# Editing a nanobody against pullulanase

Our target is pullulanase from Neptunicella marina, possibly a single domain of it: MLSTALLNGCAATSALTDFYQPKSHDDLYLRGGFTWWEADEAFKVEESADNVYSVKTELIADGQPYEFRFVDKDWTEGSNCGYLDKSNQIIEVNVPANTNCNSTNENFRFTPPSSGLYEFSIDFTDEDNPLTLVKKVN

Our starting nanobody, numbered sequentially along the chain: EVQLVESGGGLVQAGESLRLSCAASGSISNALLVGWYRQPPGKQREGVAAIVAGGIKVYAESVKGRFAISKANAKNTVYLQMNSLRPEDTAVYYCKVLFGPDEYWGQGTQVTVSS

A model of the two together, with the target as the first chain:
Amino acid sequence: MLSTALLNGCAATSALTDFYQPKSHDDLYLRGGFTWWEADEAFKVEESADNVYSVKTELIADGQPYEFRFVDKDWTEGSNCGYLDKSNQIIEVNVPANTNCNSTNENFRFTPPSSGLYEFSIDFTDEDNPLTLVKKVN
Amino acid sequence: EVQLVESGGGLVQAGESLRLSCAASGSISNALLVGWYRQPPGKQREGVAAIVAGGIKVYAESVKGRFAISKANAKNTVYLQMNSLRPEDTAVYYCKVLFGPDEYWGQGTQVTVSS
């Protein structure tokens, strides 16, 4: 075990490397009633900035809310992200919302103020306190 | 575990109406989606109408204005009122209930619309 202590410097380095590797969240989908809650490839997020994942879609402003969450294909715990508490449920353009990735029934709601292209993003720069944001593109 | 039993299918003439029922063996009040899908002859299954969380109703464009979905949580039952039926509405209609990872389907009920 003495050689394990020093030559497991490589194993310890490997363990430290695994410990410091950032989580990837690119297996998330924007899912909601407007996608029939399916994991549609057109709604798969892409990394848009360092540890920020987003997808764009056209929305129609007809007064009805778009209900949604970010979730993987399998609804995996930790990858099933809705609002943190009731005060975060209603999304307003450019206002970040506290997010809970161990959600089951906490769907966000967004009523677009105008029709057009919107970017939905989830920000994992703080892995324990993710933020959801909706912006109009253009 | 939830079991789903569809009923109310049959043969009707174009322009007539049918009402489908889907009785669930357990509570559907917490489902993310309860709804109806159909599989036309020789085609893949497609969404028809659903109630999603918050009570919001969604419809396929081909049925909007003709079909109406509803549910009775006390009876664990979801309904599809199908008005102004067309030959292209001919399909096996399936009930679906989704709880996230848990997805349940009925065995289907045949709807045939003759011209």

Every structure and outcome here comes from computation, and no affinity has been measured.

## 1. L33M

We begin with L33M in CDR1, and the result is a large predicted loss. The binder's Leu33 rests against the target's Trp36 and Trp37; with methionine, the nanobody cannot be placed reliably. Both side chains are hydrophobic, so leucine's branched shape may be what counts.

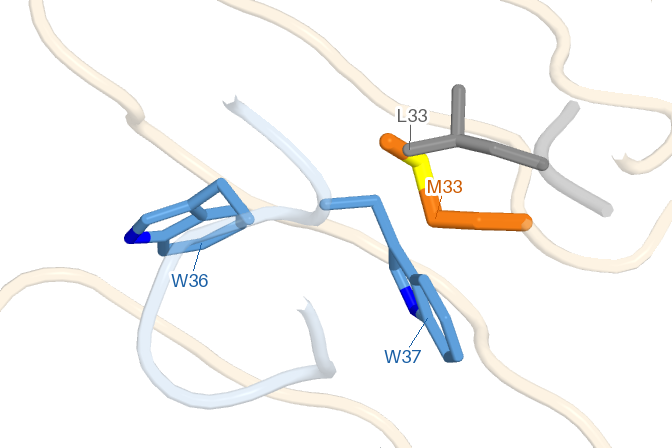
L33M beside the target's Trp36 and Trp37, with the old side chain gray, the new one orange and target residues blue. These views use one predicted model apiece and draw its polar contacts as dashes; some don't hold up in repeat predictions, and the text doesn't count them.

## 2. L33R

At the same position, L33R is predicted to be severely damaging. Again, no dependable binding mode emerges. Arginine can stack on tryptophan, but here a long, charged chain seems a poor substitute for compact leucine. We keep the starting design.

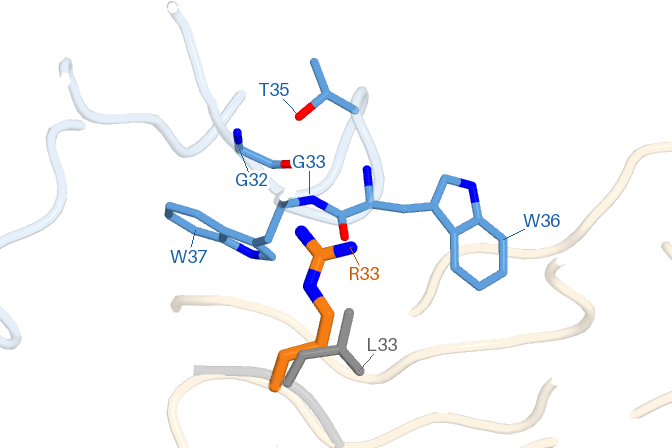
L33R laid onto the earlier pose, near the target's Gly33, Trp36 and Trp37.

## 3. G100M/P101L

In CDR3, G100M/P101L gives a large predicted loss. The binder's Gly100 only grazes the target's Trp75, while Pro101 lies against it. After the edits, the complex is too uncertain to read. Glycine and proline both shape loops, and we cannot say which replacement matters more.

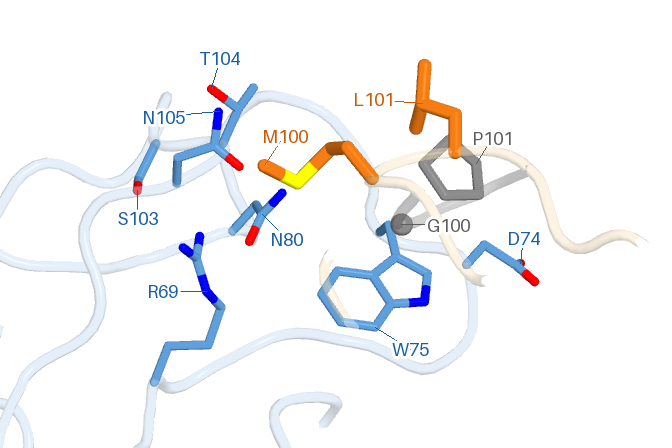
G100M/P101L laid onto the earlier pose, around the target's Asp74, Trp75 and Asn80.

## 4. P101N

What about P101N on its own? It is predicted to be highly damaging, leaving no trustworthy arrangement of the two proteins. A polar amide replaces a rigid, nonpolar ring, so we probably sacrifice both the loop's shape and its fit against the target's Trp75.

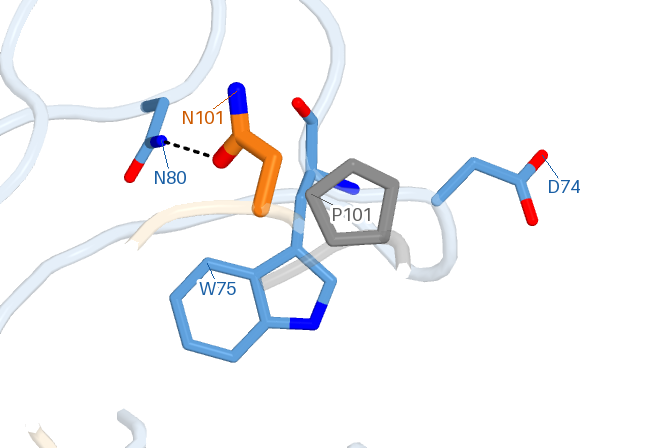
P101N near the target's Asp74, Trp75 and Asn80.

## 5. V52S/I56V

Moving to CDR2, V52S/I56V brings a large predicted gain. The binder's Val52 touched the target's Gly33 and Trp37; serine instead hydrogen-bonds to the target's Glu67. Binder position 56 shifts its contact from Pro65 to that same glutamate. Elsewhere, the binder's Val58 reaches Gly33 and its Leu98 reaches Trp75.

A hydroxyl suits a carboxylate, and smaller side chains may let the loop settle closer, though the credit belongs to the pair. This becomes the current lead.

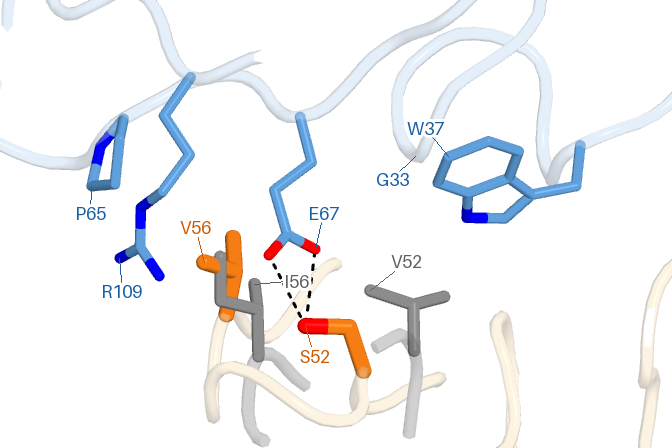
V52S/I56V with the target's Gly33, Trp37, Pro65 and Glu67.

## 6. S52N/G100F

With S52N/G100F, we see a large predicted loss against the current lead, and no credible complex. Asparagine may not reproduce serine's bond to the target's Glu67, or phenylalanine may crowd the space by its Trp75. This trial cannot separate the two.

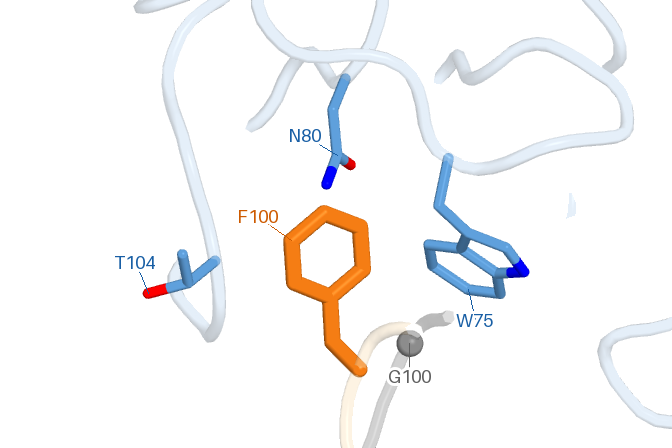
G100F near the target's Trp75, Asn80 and Thr104.

## 7. K96N

The CDR3 edit K96N is predicted to be damaging. The binder's Lys96 forms a salt bridge with the target's Glu38, whereas the shorter, neutral asparagine finds no lasting partner. The binder's Val58 also leaves the target's Gly33. Losing the charge pair is the likeliest explanation.

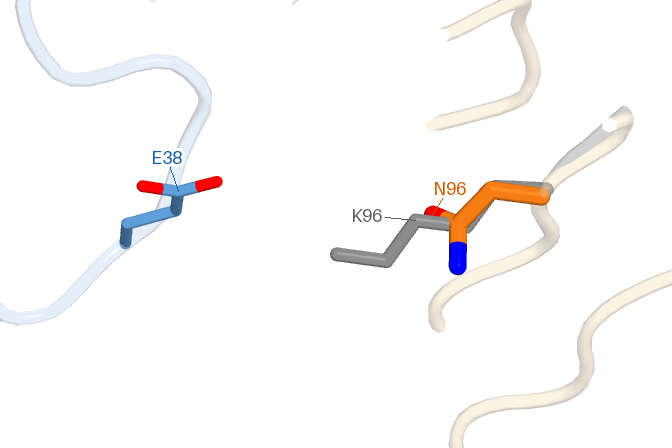
K96N beside the target's Glu38.

## 8. L32M

Back in CDR1, L32M is predicted to be tolerated, with essentially no change. Leucine contacts the target's Trp75, and methionine touches both Trp75 and Trp37. This site appears more forgiving than binder position 33, but the wider reach brings no advantage, so Leu32 stays.

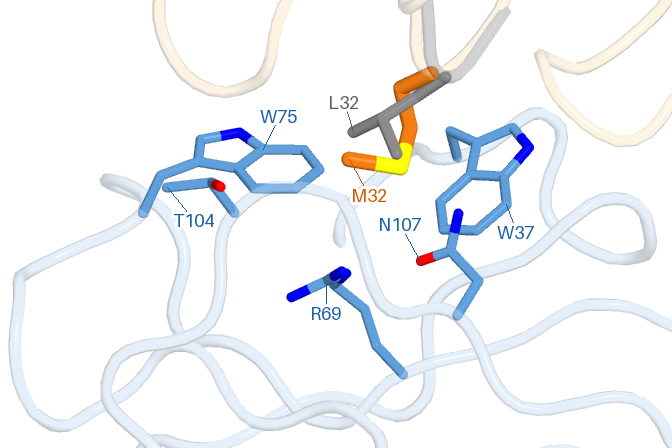
L32M among the target's Trp37, Arg69 and Trp75.

## 9. N30E/G54P

N30E/G54P, spanning CDR1 and CDR2, yields a predicted loss. Binder position 30 merely brushes the target's Asn105 either way. Gly54 skims the target's Glu67 and Arg109, while proline sits against Arg109, and the binder's Gly100 gains a backbone hydrogen bond to Trp75. These contacts do not explain the loss; proline might strain the turn.

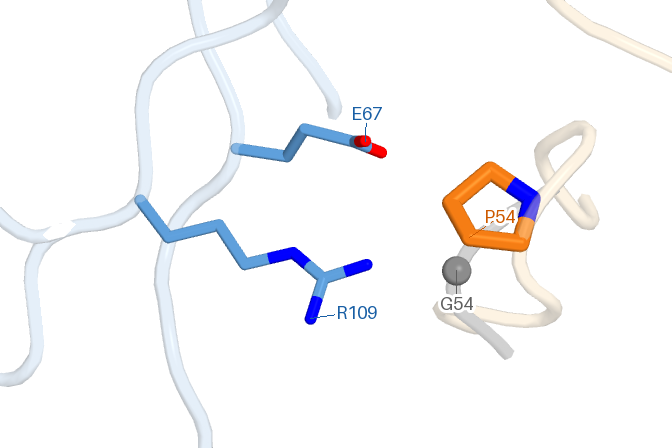
G54P beside the target's Glu67 and Arg109.

## 10. K57T/V58I

The CDR2 pair K57T/V58I is predicted to be advantageous. Binder residue 57 stays at the fringe of the target's Gln64, and Ile58 keeps valine's contacts with the target's Gly33 and Trp36. At the target's Trp75, the binder's Gly100 gains a backbone hydrogen bond as Leu98 withdraws.

Isoleucine may fill its hydrophobic spot more fully, although neither edit is tested alone. We carry both into the current lead.

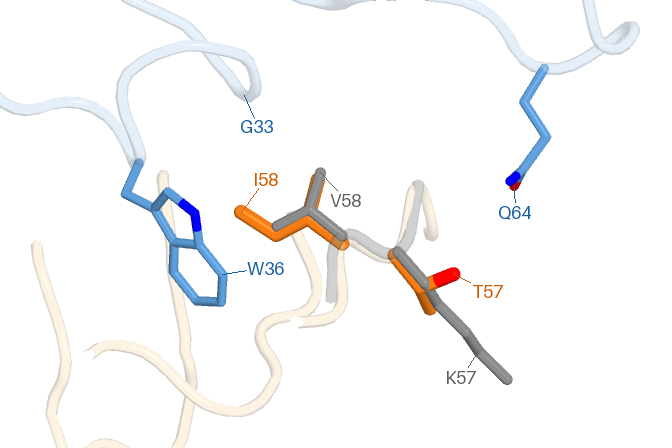
K57T/V58I with the target's Gly33, Trp36 and Gln64.

## 11. A50I/T57Q

Also in CDR2, A50I/T57Q produces a large predicted loss. The binder's Ile50 touches the target's Trp36, as alanine did, and Gln57 turns a faint contact with the target's Gln64 into a backbone hydrogen bond. Nothing there accounts for the drop, though isoleucine could be too bulky.

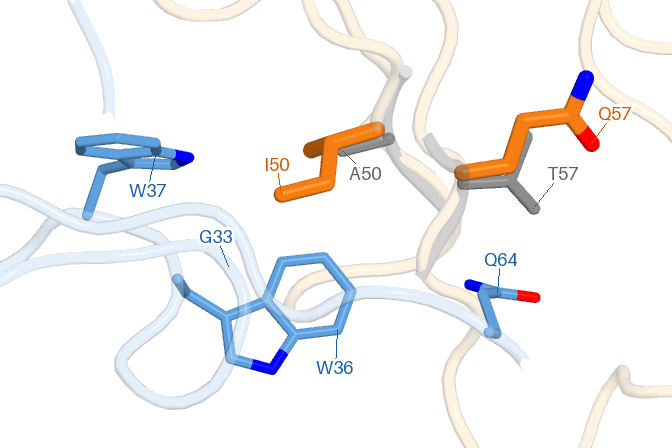
A50I/T57Q near the target's Trp36, Trp37 and Gln64.

## 12. L32P/P101L

L32P/P101L is predicted to be severely damaging. Both original residues lean on the target's Trp75, and without them the nanobody's placement is uncertain. Adding a proline to CDR1 while removing one from CDR3 could distort either loop.

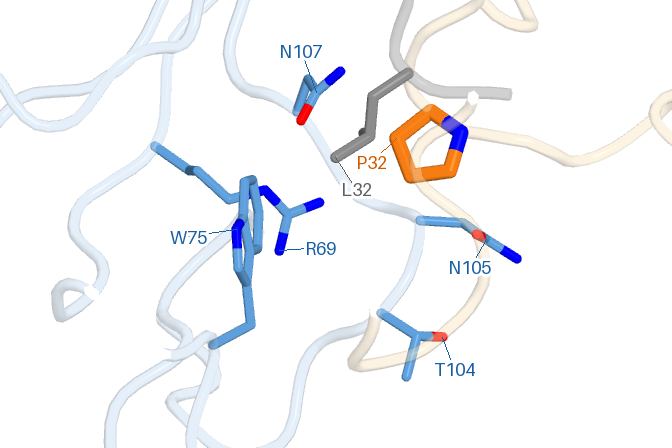
L32P near the target's Arg69, Trp75 and Asn107.

## 13. G54E/P101W

For G54E/P101W, the outcome is a large predicted loss. The binder's Gly54 had a backbone hydrogen bond to the target's Arg109. Glutamate makes salt bridges with the target's Lys86 and Arg109 and a hydrogen bond with Gln89, but comes close to the like-charged Glu67.

Meanwhile, the binder's Trp101 hardly meets the target's Trp75, and Gly100 loses its bond there, although Leu98 returns. Repulsion, the missing proline or both may outweigh the new bonds.

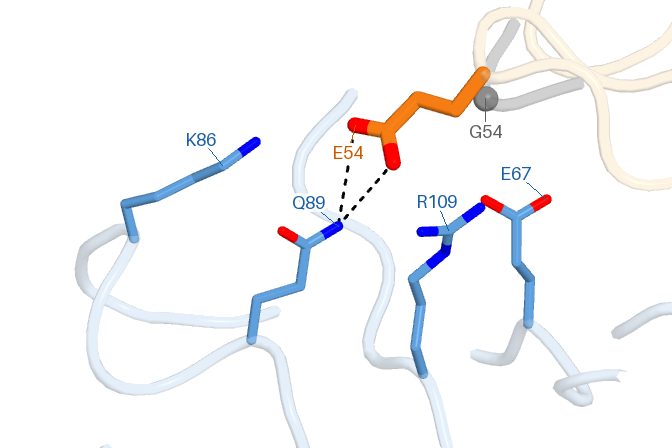
G54E among the target's Glu67, Lys86, Gln89 and Arg109.

## 14. G100P

G100P, in CDR3, gives a predicted gain. Glycine's backbone hydrogen bond to the target's Trp75 gives way to a proline ring lying against that tryptophan. Proline pairs well with aromatic faces and may also stiffen the loop. This edit joins the current lead.

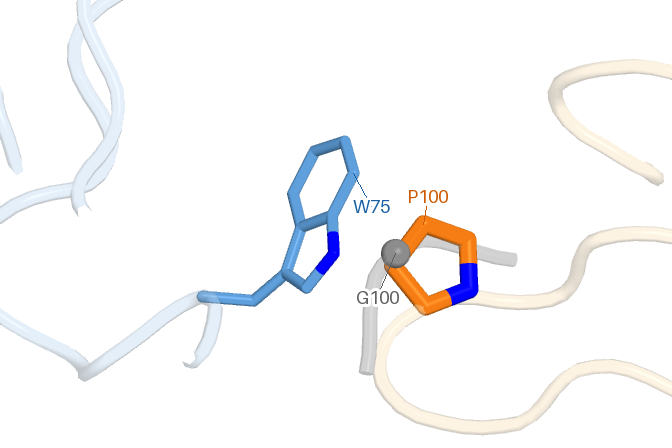
G100P beside the target's Trp75.

## 15. V56N

In CDR2, V56N is predicted to be damaging. Valine nestles against the target's Glu67; asparagine instead hydrogen-bonds to the backbone of its Pro65. The binder's Leu33 gains contact with Trp36 and its Ser52 bonds to Trp37, but Gly54 loses its bond to Arg109. The new polar contacts apparently fail to repay the disrupted fit.

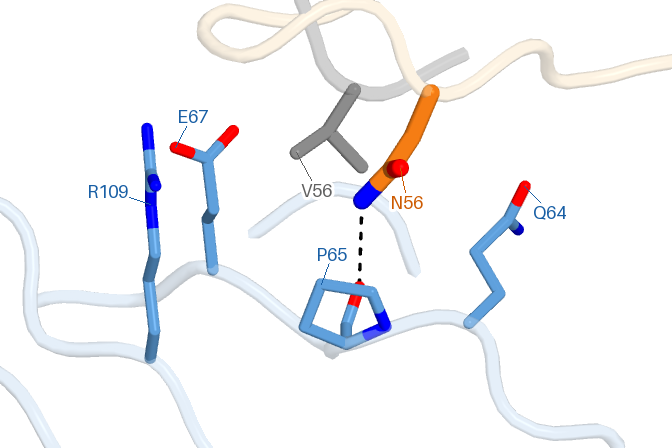
V56N near the target's Pro65, Glu67 and Arg109.

## 16. S52V/P100S

S52V/P100S leads to a large predicted loss. Binder residue 52 trades its hydrogen bond to the target's Glu67 for contact with Trp37, while Gly54 lets go of Arg109 and Val56 of Glu67.

The binder's Ser100 touches the target's Trp75 and Thr104 and bonds to Asn80. Its Tyr37 gains a bond to the Trp36 backbone, and Leu98 regains Trp75. Even so, the loosened CDR2, the missing proline or both seem to dominate.

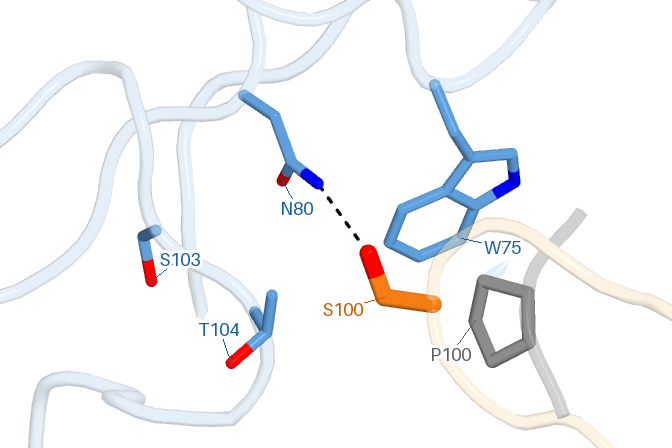
P100S with the target's Trp75, Asn80 and Thr104.

## 17. A50V

A50V is predicted to be highly damaging. Valine still meets the target's Trp36, but the binder's Tyr37 loses that tryptophan, Leu32 loses Trp37 and Pro101 loses Trp75, although Leu98 gains Trp75. The extra bulk probably wedges the surfaces apart, which would also fit the isoleucine result.

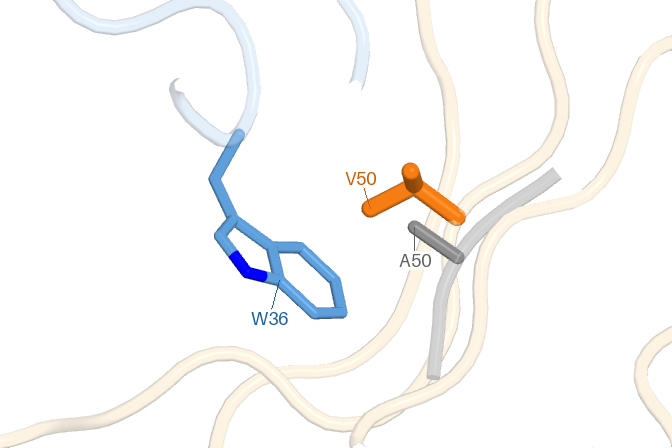
A50V beside the target's Trp36.

## What this target wants

Our best design comes from trial 14 and carries V52S/I56V/K57T/V58I/G100P, a large predicted gain over the start with a confidently modelled interface: EVQLVESGGGLVQAGESLRLSCAASGSISNALLVGWYRQPPGKQREGVAAISAGGVTIYAESVKGRFAISKANAKNTVYLQMNSLRPEDTAVYYCKVLFPPDEYWGQGTQVTVSS

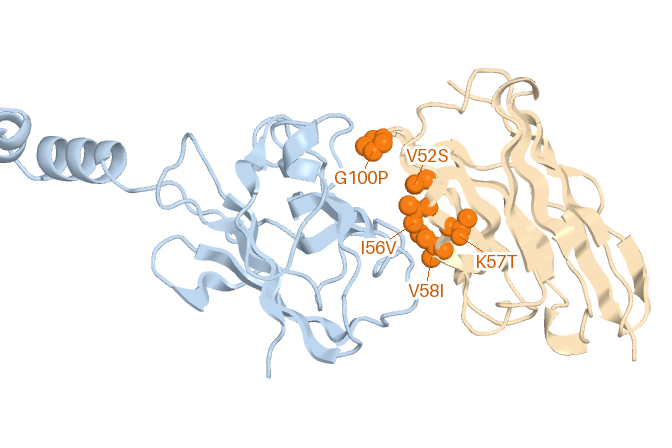
The final complex, with the target pale blue, the binder pale orange and side chains that differ from the start as orange spheres.

The predictions favor closely fitted nonpolar side chains around the target's tryptophans. Its Trp36 is covered by the binder's framework Tyr37, Ile58 and a small Ala50. Its Trp37 meets the binder's Leu33 and Leu32, with methionine tolerated only at 32. Its Trp75 takes Leu32 and the rings of Pro100 and Pro101.

Around those patches, they favor lysine at binder position 96 for the target's Glu38, a small hydroxyl at 52 and valine at 56 for Glu67, and glycine at 54, whose backbone bonds to Arg109. The preferences at 52, 54 and 58 rest on paired edits. The binder's Glu103 remains near the like-charged Glu38, an untested liability.

The predictions argue against enlarging Ala50, lengthening Leu33, replacing Pro101, neutralizing Lys96 or putting asparagine at 56. On this surface, extra hydrogen bonds and salt bridges do not appear to rescue a disturbed fit.